Substitutions in a minibinder against a gamma-D-glutamyl-L-lysine endopeptidase

Target, the endopeptidase sequence from a Chlamydiota bacterium: MKCLIKTAIADLWREREKGRETQLLRGEKVEVIEKAGEWLYVSALEQERFTEEKEWHPYPGWLHRNAVEFMESFSPSHSSQAPLNLRQLISDAESFLNIPYLWGGRSREGVDCSGLINLIFRAQGFSIPRDAHDQYLRSQKITREQLQLGDLIFFTPREKLERITHVVLYKEKGWSIEAPETGKVVSYLPKTVLDEREKKYQLSYGRFSTL

Starting binder, 94 residues: MTEIKKNAERTVKIVSEESGVELEVSFSDDGSIVYISAGDFKVSAKVKNEEALEEAMKNLYLAFELAIDKADGADKLKLARQKQKIMTAFFKQL

This is the structural model for those sequences.
Amino acid sequence: MKCLIKTAIADLWREREKGRETQLLRGEKVEVIEKAGEWLYVSALEQERFTEEKEWHPYPGWLHRNAVEFMESFSPSHSSQAPLNLRQLISDAESFLNIPYLWGGRSREGVDCSGLINLIFRAQGFSIPRDAHDQYLRSQKITREQLQLGDLIFFTPREKLERITHVVLYKEKGWSIEAPETGKVVSYLPKTVLDEREKKYQLSYGRFSTL
Amino acid sequence: MTEIKKNAERTVKIVSEESGVELEVSFSDDGSIVYISAGDFKVSAKVKNEEALEEAMKNLYLAFELAIDKADGADKLKLARQKQKIMTAFFKQL
């Protein structure tokens, strides 16, 4: 069963109203998998994740039925996509300065680290994965020496080198833009602070700008 | 007045509405000294070169992080926004 988000912002939950996984915005497409009272278990068709089965799938979760309108079919997309504009990508990220960090957030009311990255690419019509680890997996791998405006810096805790847990947007002169953590806001990340973090985190680097 | 920007490259001024504490970061005319004040806290450091400025900025960032971690509720968010404004001011000095 096909739906569009009709509210400005809709939370997608791991459990009904617990564990916000992501947010959906007005006009975004979902497919209903299961109904349970006022709640729908859906696939967020425009946000992908990489599963344990090593497959790319739409992000699943619980959504309140009041957030959607039902459709018989989705309209075809007829957009042609301009090349990625790196100056606009940075300008869009800078428009989020001072926006609160929100776990699972992906809106102008709050973002998490990868939600910010997902939104600024979406603003130019590019679909990238929702979570930081998956953004790294799909990105073109680059070296620190290759870093340029609009590239991504990914963080893996040195204590457990398994998953990317954080992502920031590189700007210039060692400075980045970051949605850091709960209780904080989107802010610049100075080079010297990034160097300090490298004591506890392994850094990896990725690029989407060649897509 | 929450923030005055006539000499934006030289001074950032932030006032907490709830506490009345004013946070101000400014530079001497030749850029050789950074001044930081918050209420009764007043510090300065000589900025002899770019490394010294970056070290002072890093120390200020980390001090804000500690204060944010100890703060509760709305005060936490206000401190985070003050930090963001100050980091923006430092970035514009580059």
């Amino acid at each position: 069963m096909k739906c569009l988000i009709k509210t400005a912002i809709a939370d997608l939950w791991r459990e009904r109203e617990k564990g916000r996984e992501t947010q959906l915005l007005r006009g975004e497409k979902v497919e209903v998998i299961e109904k349970a009272g006022e709640w729908l278990y859906v696939s967020a068709l425009e946000q992908e994740r990489f599963t344990e089965e090593k497959e790319w799938h739409p992000y699943p979760g619980w959504l309140h039925r009041n957030a959607v309108e039902f459709m018989e079919s989705f309209s075809p997309s007829h957009s042609s996509q301009a090349p990625l504009n790196l100056r606009q990508l940075i300008s869009d990220a800078e428009s989020f300065l001072n926006i609160p960090y929100l776990w699972g957030g992906r809106s102008r009311e709050g973002v998490d680290c990868s939600g910010l990255i997902n939104l600024i690419f979406r603003a130019q019509g590019f679909s990238i994965p929702r979570d930081a680890h998956d953004q790294y997996l799909r990105s073109q791998k680059i070296t620190r020496e290759q870093l340029q405006l609009g590239d991504l810096i990914f963080f893996t805790p040195r204590e457990k080198l398994e998953r990317i847990t954080h992502v920031v947007l590189y700007k210039e002169k060692g400075w980045s833009i970051e949605a850091p953590e709960t209780g904080k806001v989107v802010s610049y990340l100075p080079k010297t602070v990034l160097d300090e973090r490298e004591k506890k985190y392994q850094l990896s680097y990725g690029r989407f700008s060649t897509l | 007045m929450t923030e005055i920007k006539k000499n934006a490259e030289r001074t950032v001024k932030i006032v907490s509405e709830e506490s009345g504490v004013e946070l101000e970061v400014s530079f001497s005319d030749d850029g050789s000294i950074v001044y930081i004040s918050a209420g009764d806290f007043k510090v300065s450091a000589k900025v002899k070169n770019e490394e010294a400025l970056e070290e002072a900025m890093k120390n200020l960032y980390l001090a804000f992080e500690l204060a944010i971690d100890k703060a509760d509720g709305a005060d936490k968010l206000k401190l985070a926004r003050q930090k963001q404004k100050i980091m923006t001011a430092f970035f514009k000095q580059l």

The site centers on the target's strand residues Trp175 and Ser187 to Pro190. On one side is a loop carrying Gly183, Lys184 and Val185, and on the other a helical stretch with Thr192, Val193, Glu196 and Arg197. The binder meets it with two helices. All residues numbered above 94 here are the target's, and the rest are the binder's.

The structures and binding effects are computed predictions, not laboratory measurements. Each design is built on the incumbent, the best so far, and compared with it.

The first design combines p.Ala80Met and p.Arg81Val in the binder's second helix. Ala80 lies against target Lys184 and Val185, while Arg81 touches Val185 and hydrogen-bonds to the Asn98 backbone. Introducing the pair sharply decreases predicted affinity, and no reliable binding arrangement emerges. Methionine may crowd the loop, and valine cannot supply arginine's hydrogen bond.

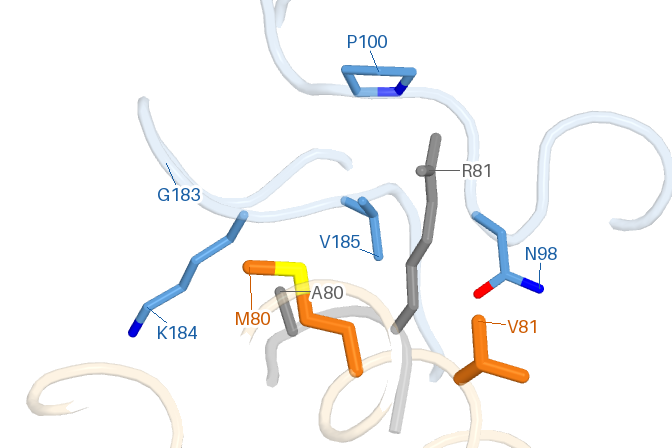
Binder p.Ala80Met and p.Arg81Val near target Asn98, Lys184 and Val185, with old side chains gray, new ones orange and target residues blue. Each close-up shows one of several predicted models, with close polar atoms joined by dashes; the description keeps to bonds found in a majority of the models.

Next come p.Glu65Leu and p.Leu77Ile. Glu65, in the first helix, forms a salt bridge with target Lys184 but sits near the like-charged Glu181; Leu77 only grazes Gly183 and Val185. The predicted outcome is a large loss, with the binder's placement uncertain. Leucine removes any repulsion from Glu181, but giving up the salt bridge may cost more.

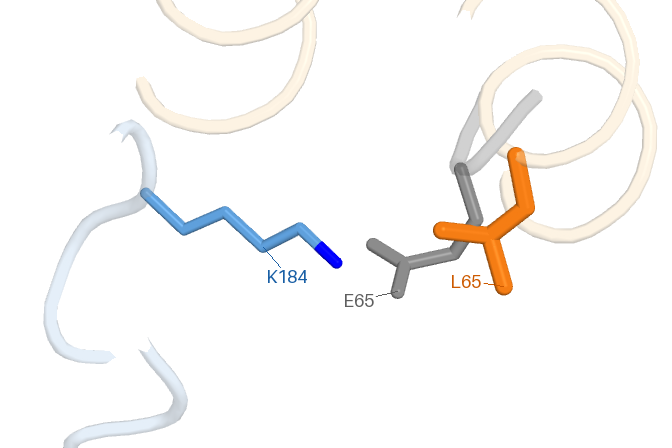
Binder p.Glu65Leu beside target Lys184, overlaid on the incumbent's pose.

In the second helix, p.Lys76Thr accompanies p.Phe91Lys. Lys76 rests on target Gly183, and Phe91 on Lys171, Glu172, Trp175 and Tyr188. The model expects binding to fall steeply and settles on no dependable complex. A likely contributor is the positive charge placed against aromatic rings and near Lys171.

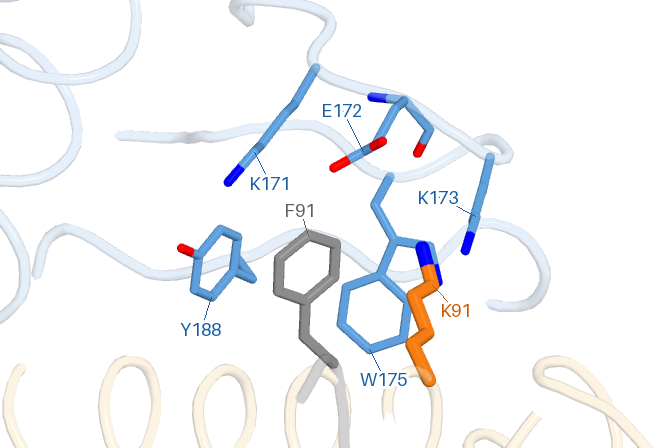
Binder p.Phe91Lys near target Lys171, Trp175 and Tyr188, overlaid on the incumbent's pose.

Another design pairs p.Tyr61Phe with p.Leu94Phe. Tyr61, in the first helix, covers target Pro190 and Val193 and hydrogen-bonds to Arg197; the terminal Leu94 touches Lys173 and Trp175. Carrying both, the binder is predicted to bind worse than the incumbent. Phe61 keeps the nonpolar contacts and adds Leu189 but lacks the hydroxyl for Arg197, while Phe94 retains only Trp175. Either lost interaction could matter.

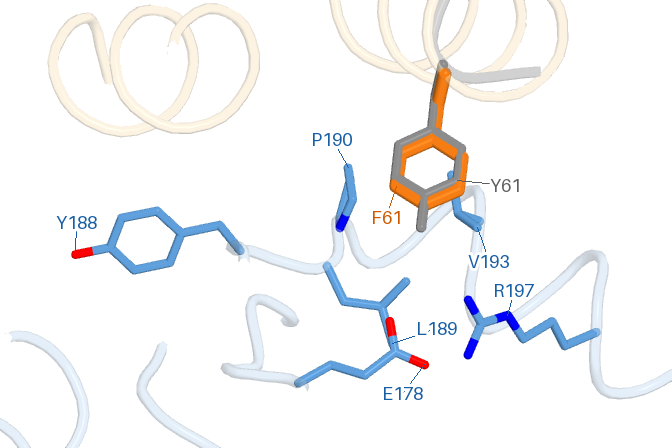
Binder p.Tyr61Phe among target Leu189, Pro190, Val193 and Arg197.

The substitutions p.Lys58Glu and p.Leu94Glu replace a first-helix lysine that lies along target Thr192 and Val193 and pairs with Glu196, and the leucine beside Lys173 and Trp175. This binder is expected to stick far worse than the incumbent, and its position is unresolved. The charge reversal plausibly turns attraction to Glu196 into repulsion.

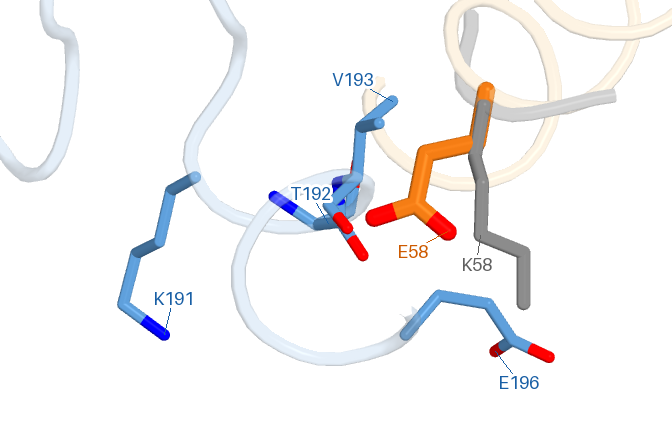
Binder p.Lys58Glu near target Thr192, Val193 and Glu196, overlaid on the incumbent's pose.

With p.Lys76Arg and p.Arg81Pro, the changes fall on the contact with target Gly183 and the hydrogen bond to Asn98. Introducing them greatly lowers predicted affinity, leaving no trustworthy pose. Proline is the likelier cause, since it cannot make that bond and tends to disrupt a helix.

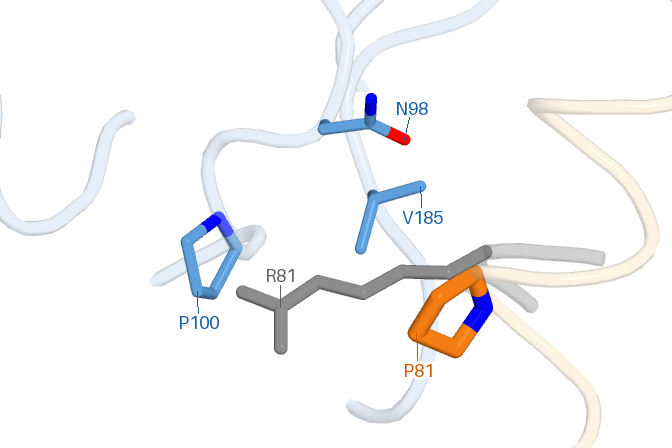
Binder p.Arg81Pro near target Asn98, Pro100 and Val185.

The pair p.Met87Phe and p.Phe91Met exchanges side chains a turn apart in the second helix. Met87 touches target Pro190, and Phe91 spans Lys171, Glu172, Trp175 and Tyr188. The predicted outcome is a gain, and this design becomes the incumbent. Phe87 reaches Trp175 as well as Pro190, while Met91 keeps all its predecessor's partners. The ring may cover this nonpolar patch better from position 87, though neither substitution is tested alone.

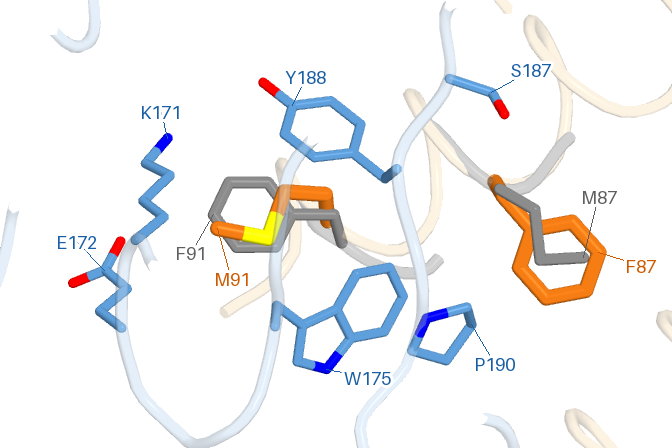
Binder p.Met87Phe and p.Phe91Met beside target Trp175, Tyr188 and Pro190.

On that background come p.Tyr61Trp and p.Ala80Ile. Here Tyr61 contacts target Pro190 and Val193, and Ala80 contacts Lys184. The model expects binding to fall a long way and cannot place the binder with confidence. Both replacements are bulkier, so crowding at either position is possible.

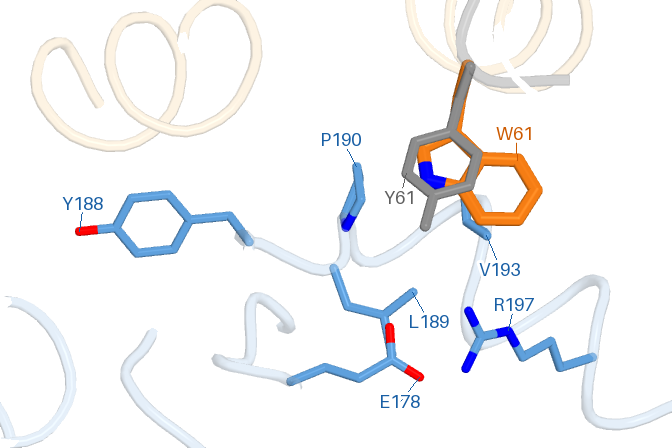
Binder p.Tyr61Trp near target Pro190, Val193 and Arg197, overlaid on the incumbent's pose.

The following design joins p.Ala80Arg, at the contact with target Lys184, to p.Leu94Asn, at the contact with Lys173 and Trp175. Carrying these, the binder is predicted to bind far worse, without a well-defined complex. Arginine would bring bulk and like charge to Lys184, and asparagine offers Trp175 little nonpolar surface.

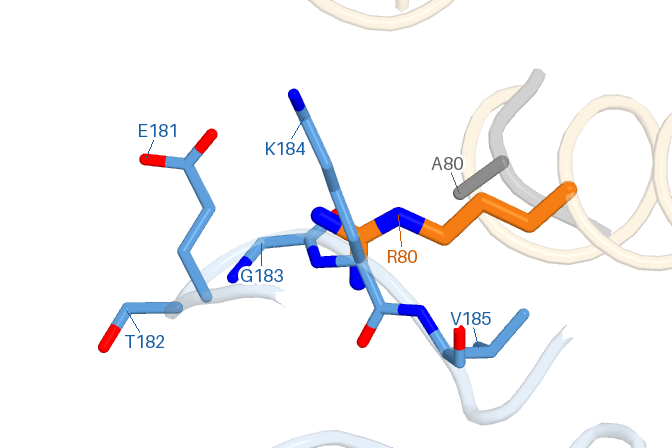
Binder p.Ala80Arg near target Gly183, Lys184 and Val185, overlaid on the incumbent's pose.

Now p.Tyr61Asp and p.Leu94Tyr alter the ring over target Pro190 and Val193 and the leucine against Lys173 and Trp175. The resulting binder is expected to stick worse than the incumbent. Asp61 touches only Val193. Tyr94 stays on Trp175 and makes a backbone hydrogen bond with Lys173. Elsewhere, binder Met57 picks up Pro190 and Phe90 picks up Trp175, while Lys58 loses Thr192. The new contacts apparently do not make up for the missing ring.

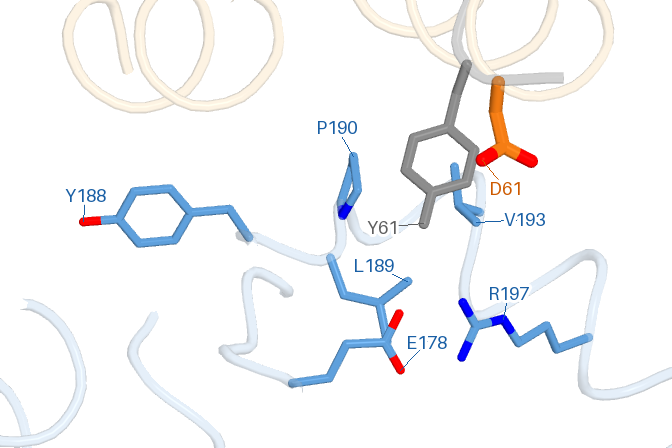
Binder p.Tyr61Asp near target Pro190, Val193 and Arg197.

In the first helix, p.Glu54Trp is combined with p.Glu65Asp. Glu54 touches just target Thr192; Glu65 bridges to Lys184, close to Glu181. Introducing these increases predicted affinity, and both join Phe87 and Met91 in the new incumbent.

Trp54 spreads across target Gly174, Trp175, Pro190, Lys191 and Thr192, with a backbone hydrogen bond to Thr192. The shorter Asp65 keeps the salt bridge without the close approach to Glu181. Binder Tyr61 gains Leu189 and a hydrogen bond to Glu178, although Met91 loses Lys171 and Glu172, and Leu94 loses Lys173. Broader burial and reduced repulsion could both contribute.

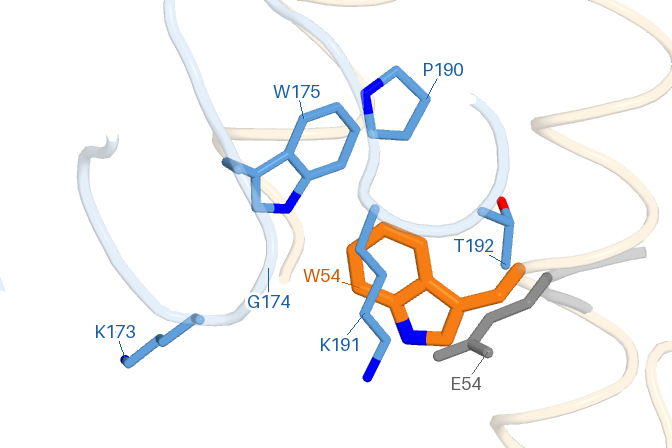
Binder p.Glu54Trp beside target Gly174, Trp175, Pro190 and Thr192.

The next design carries p.Lys58Glu and p.Leu77Phe. Lys58 still touches target Thr192 and Val193 and bridges to Glu196, while Leu77 brushes Val185. The predicted outcome is a heavy loss, with no credible docking. Repulsion from Glu196 is again a reasonable inference, though the larger residue at 77 may share responsibility.

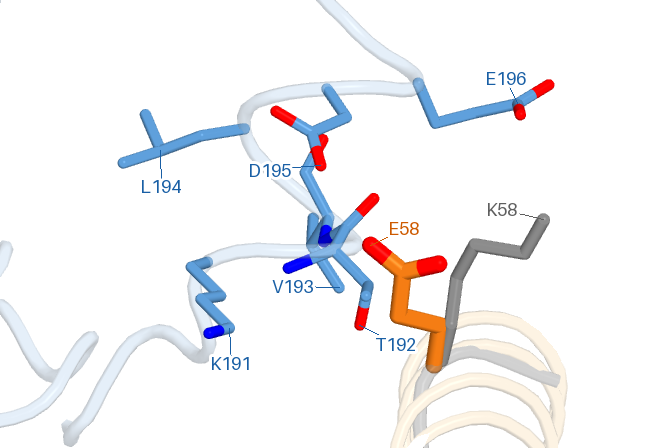
Binder p.Lys58Glu near target Thr192, Val193 and Glu196, overlaid on the incumbent's pose.

Then p.Leu77Phe appears with p.Val47Ala. Leu77 has only its glancing contact with target Val185, and Val47, in a binder loop, has no persistent target partner. The model expects binding to drop sharply and leaves the pose in doubt. The contacts do not explain this; the binder's own fold may be disturbed.

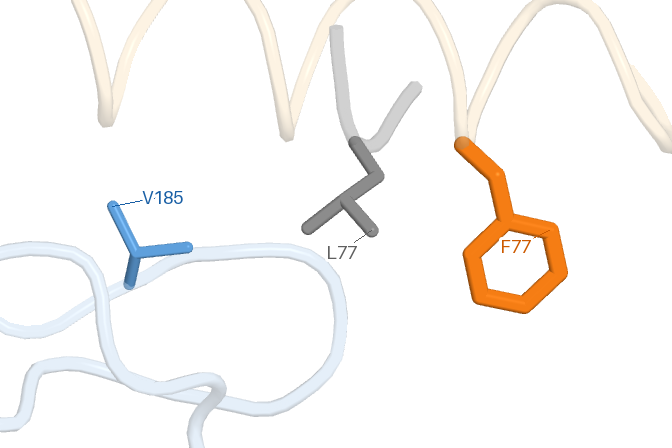
Binder p.Leu77Phe beside target Val185, overlaid on the incumbent's pose.

The substitutions p.Lys76Gln and p.Ala80Arg both face the target loop, where Lys76 meets Gly183 and Ala80 meets Lys184 and Val185. Carrying them, the binder is predicted to bind much worse, and its placement is unreliable. Methionine, isoleucine and arginine at 80 all accompany large losses, suggesting limited room, though each comes with another change.

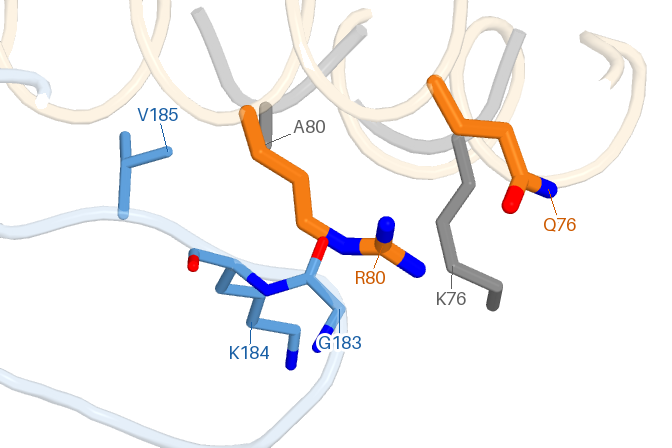
Binder p.Lys76Gln and p.Ala80Arg near target Gly183, Lys184 and Val185, overlaid on the incumbent's pose.

In the first helix, p.Lys58Leu and p.Asp69Lys replace the salt-bridge partners of target Glu196 and Lys184, respectively. This binder is expected to stick far worse than the incumbent, with no convincing arrangement. Neither bridge can form, and Lys69 probably repels Lys184.

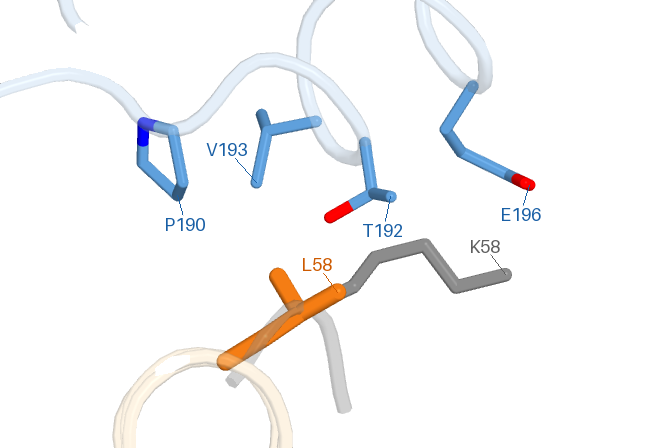
Binder p.Lys58Leu near target Thr192, Val193 and Glu196, overlaid on the incumbent's pose.

In the second helix, p.Phe87Glu and p.Thr88Ala change the ring on target Trp175 and Pro190 and the threonine against Tyr188. Introducing them decreases predicted affinity. Glu87 turns to Tyr188, hydrogen-bonding to its backbone, and Ala88 makes no lasting contact. Binder Ala80 also loses Lys184, and Arg81 and Gln84 lose Val185. The hydrogen bond seems a poor exchange for nonpolar coverage.

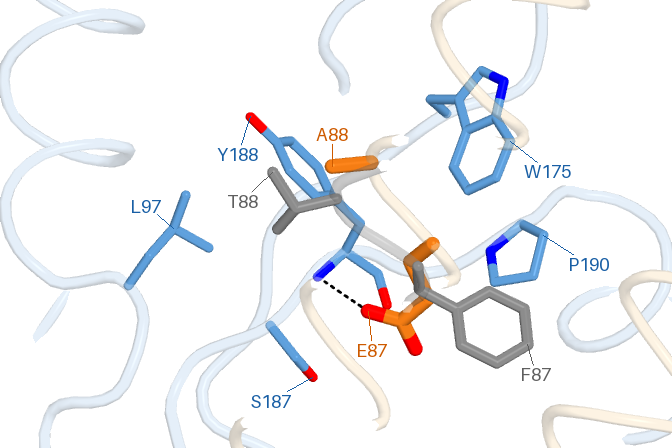
Binder p.Phe87Glu and p.Thr88Ala near target Trp175, Tyr188 and Pro190.

The best design overall carries p.Glu54Trp, p.Glu65Asp, p.Met87Phe and p.Phe91Met. It is predicted to bind better than the starting binder, and its interface is modelled with confidence.

Final binder: MTEIKKNAERTVKIVSEESGVELEVSFSDDGSIVYISAGDFKVSAKVKNEEALWEAMKNLYLAFDLAIDKADGADKLKLARQKQKIFTAFMKQL

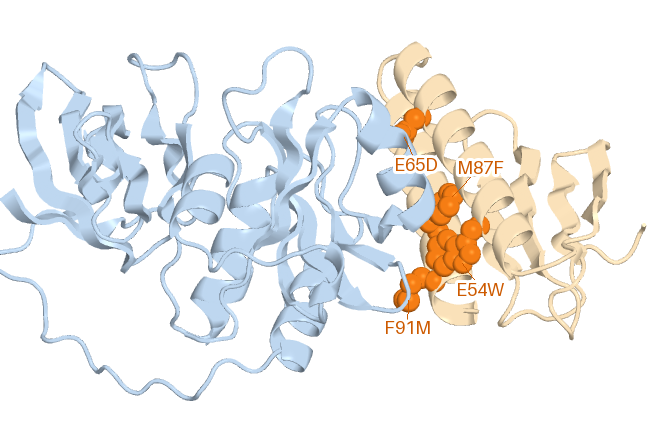
The final complex, with the target pale blue, the binder pale orange and side chains that differ from the start as orange spheres.

The predictions favor broad nonpolar coverage of target Trp175, Tyr188 and Pro190, supplied by binder Trp54, Phe87 and Met91 with support from Met57, Thr88 and Phe90. They favor tyrosine at 61, whose ring covers Leu189, Pro190 and Val193 while its hydroxyl reaches Glu178 and Arg197. Around this center they favor complementary charges: Lys58 for target Glu196, and Asp65 and Asp69 for target Lys184. Along the Gly183 to Val185 loop, the preferred design keeps Lys76, Leu77, a small Ala80, and Arg81 with its hydrogen bond to Asn98.

The modelled losses argue against removing or reversing the salt bridges, placing charge at 61, 87 or 91, enlarging 80, putting proline in the helix, or replacing Leu94 with the polar or aromatic residues tried. Because every substitution comes in a pair, these preferences for individual positions remain inferences.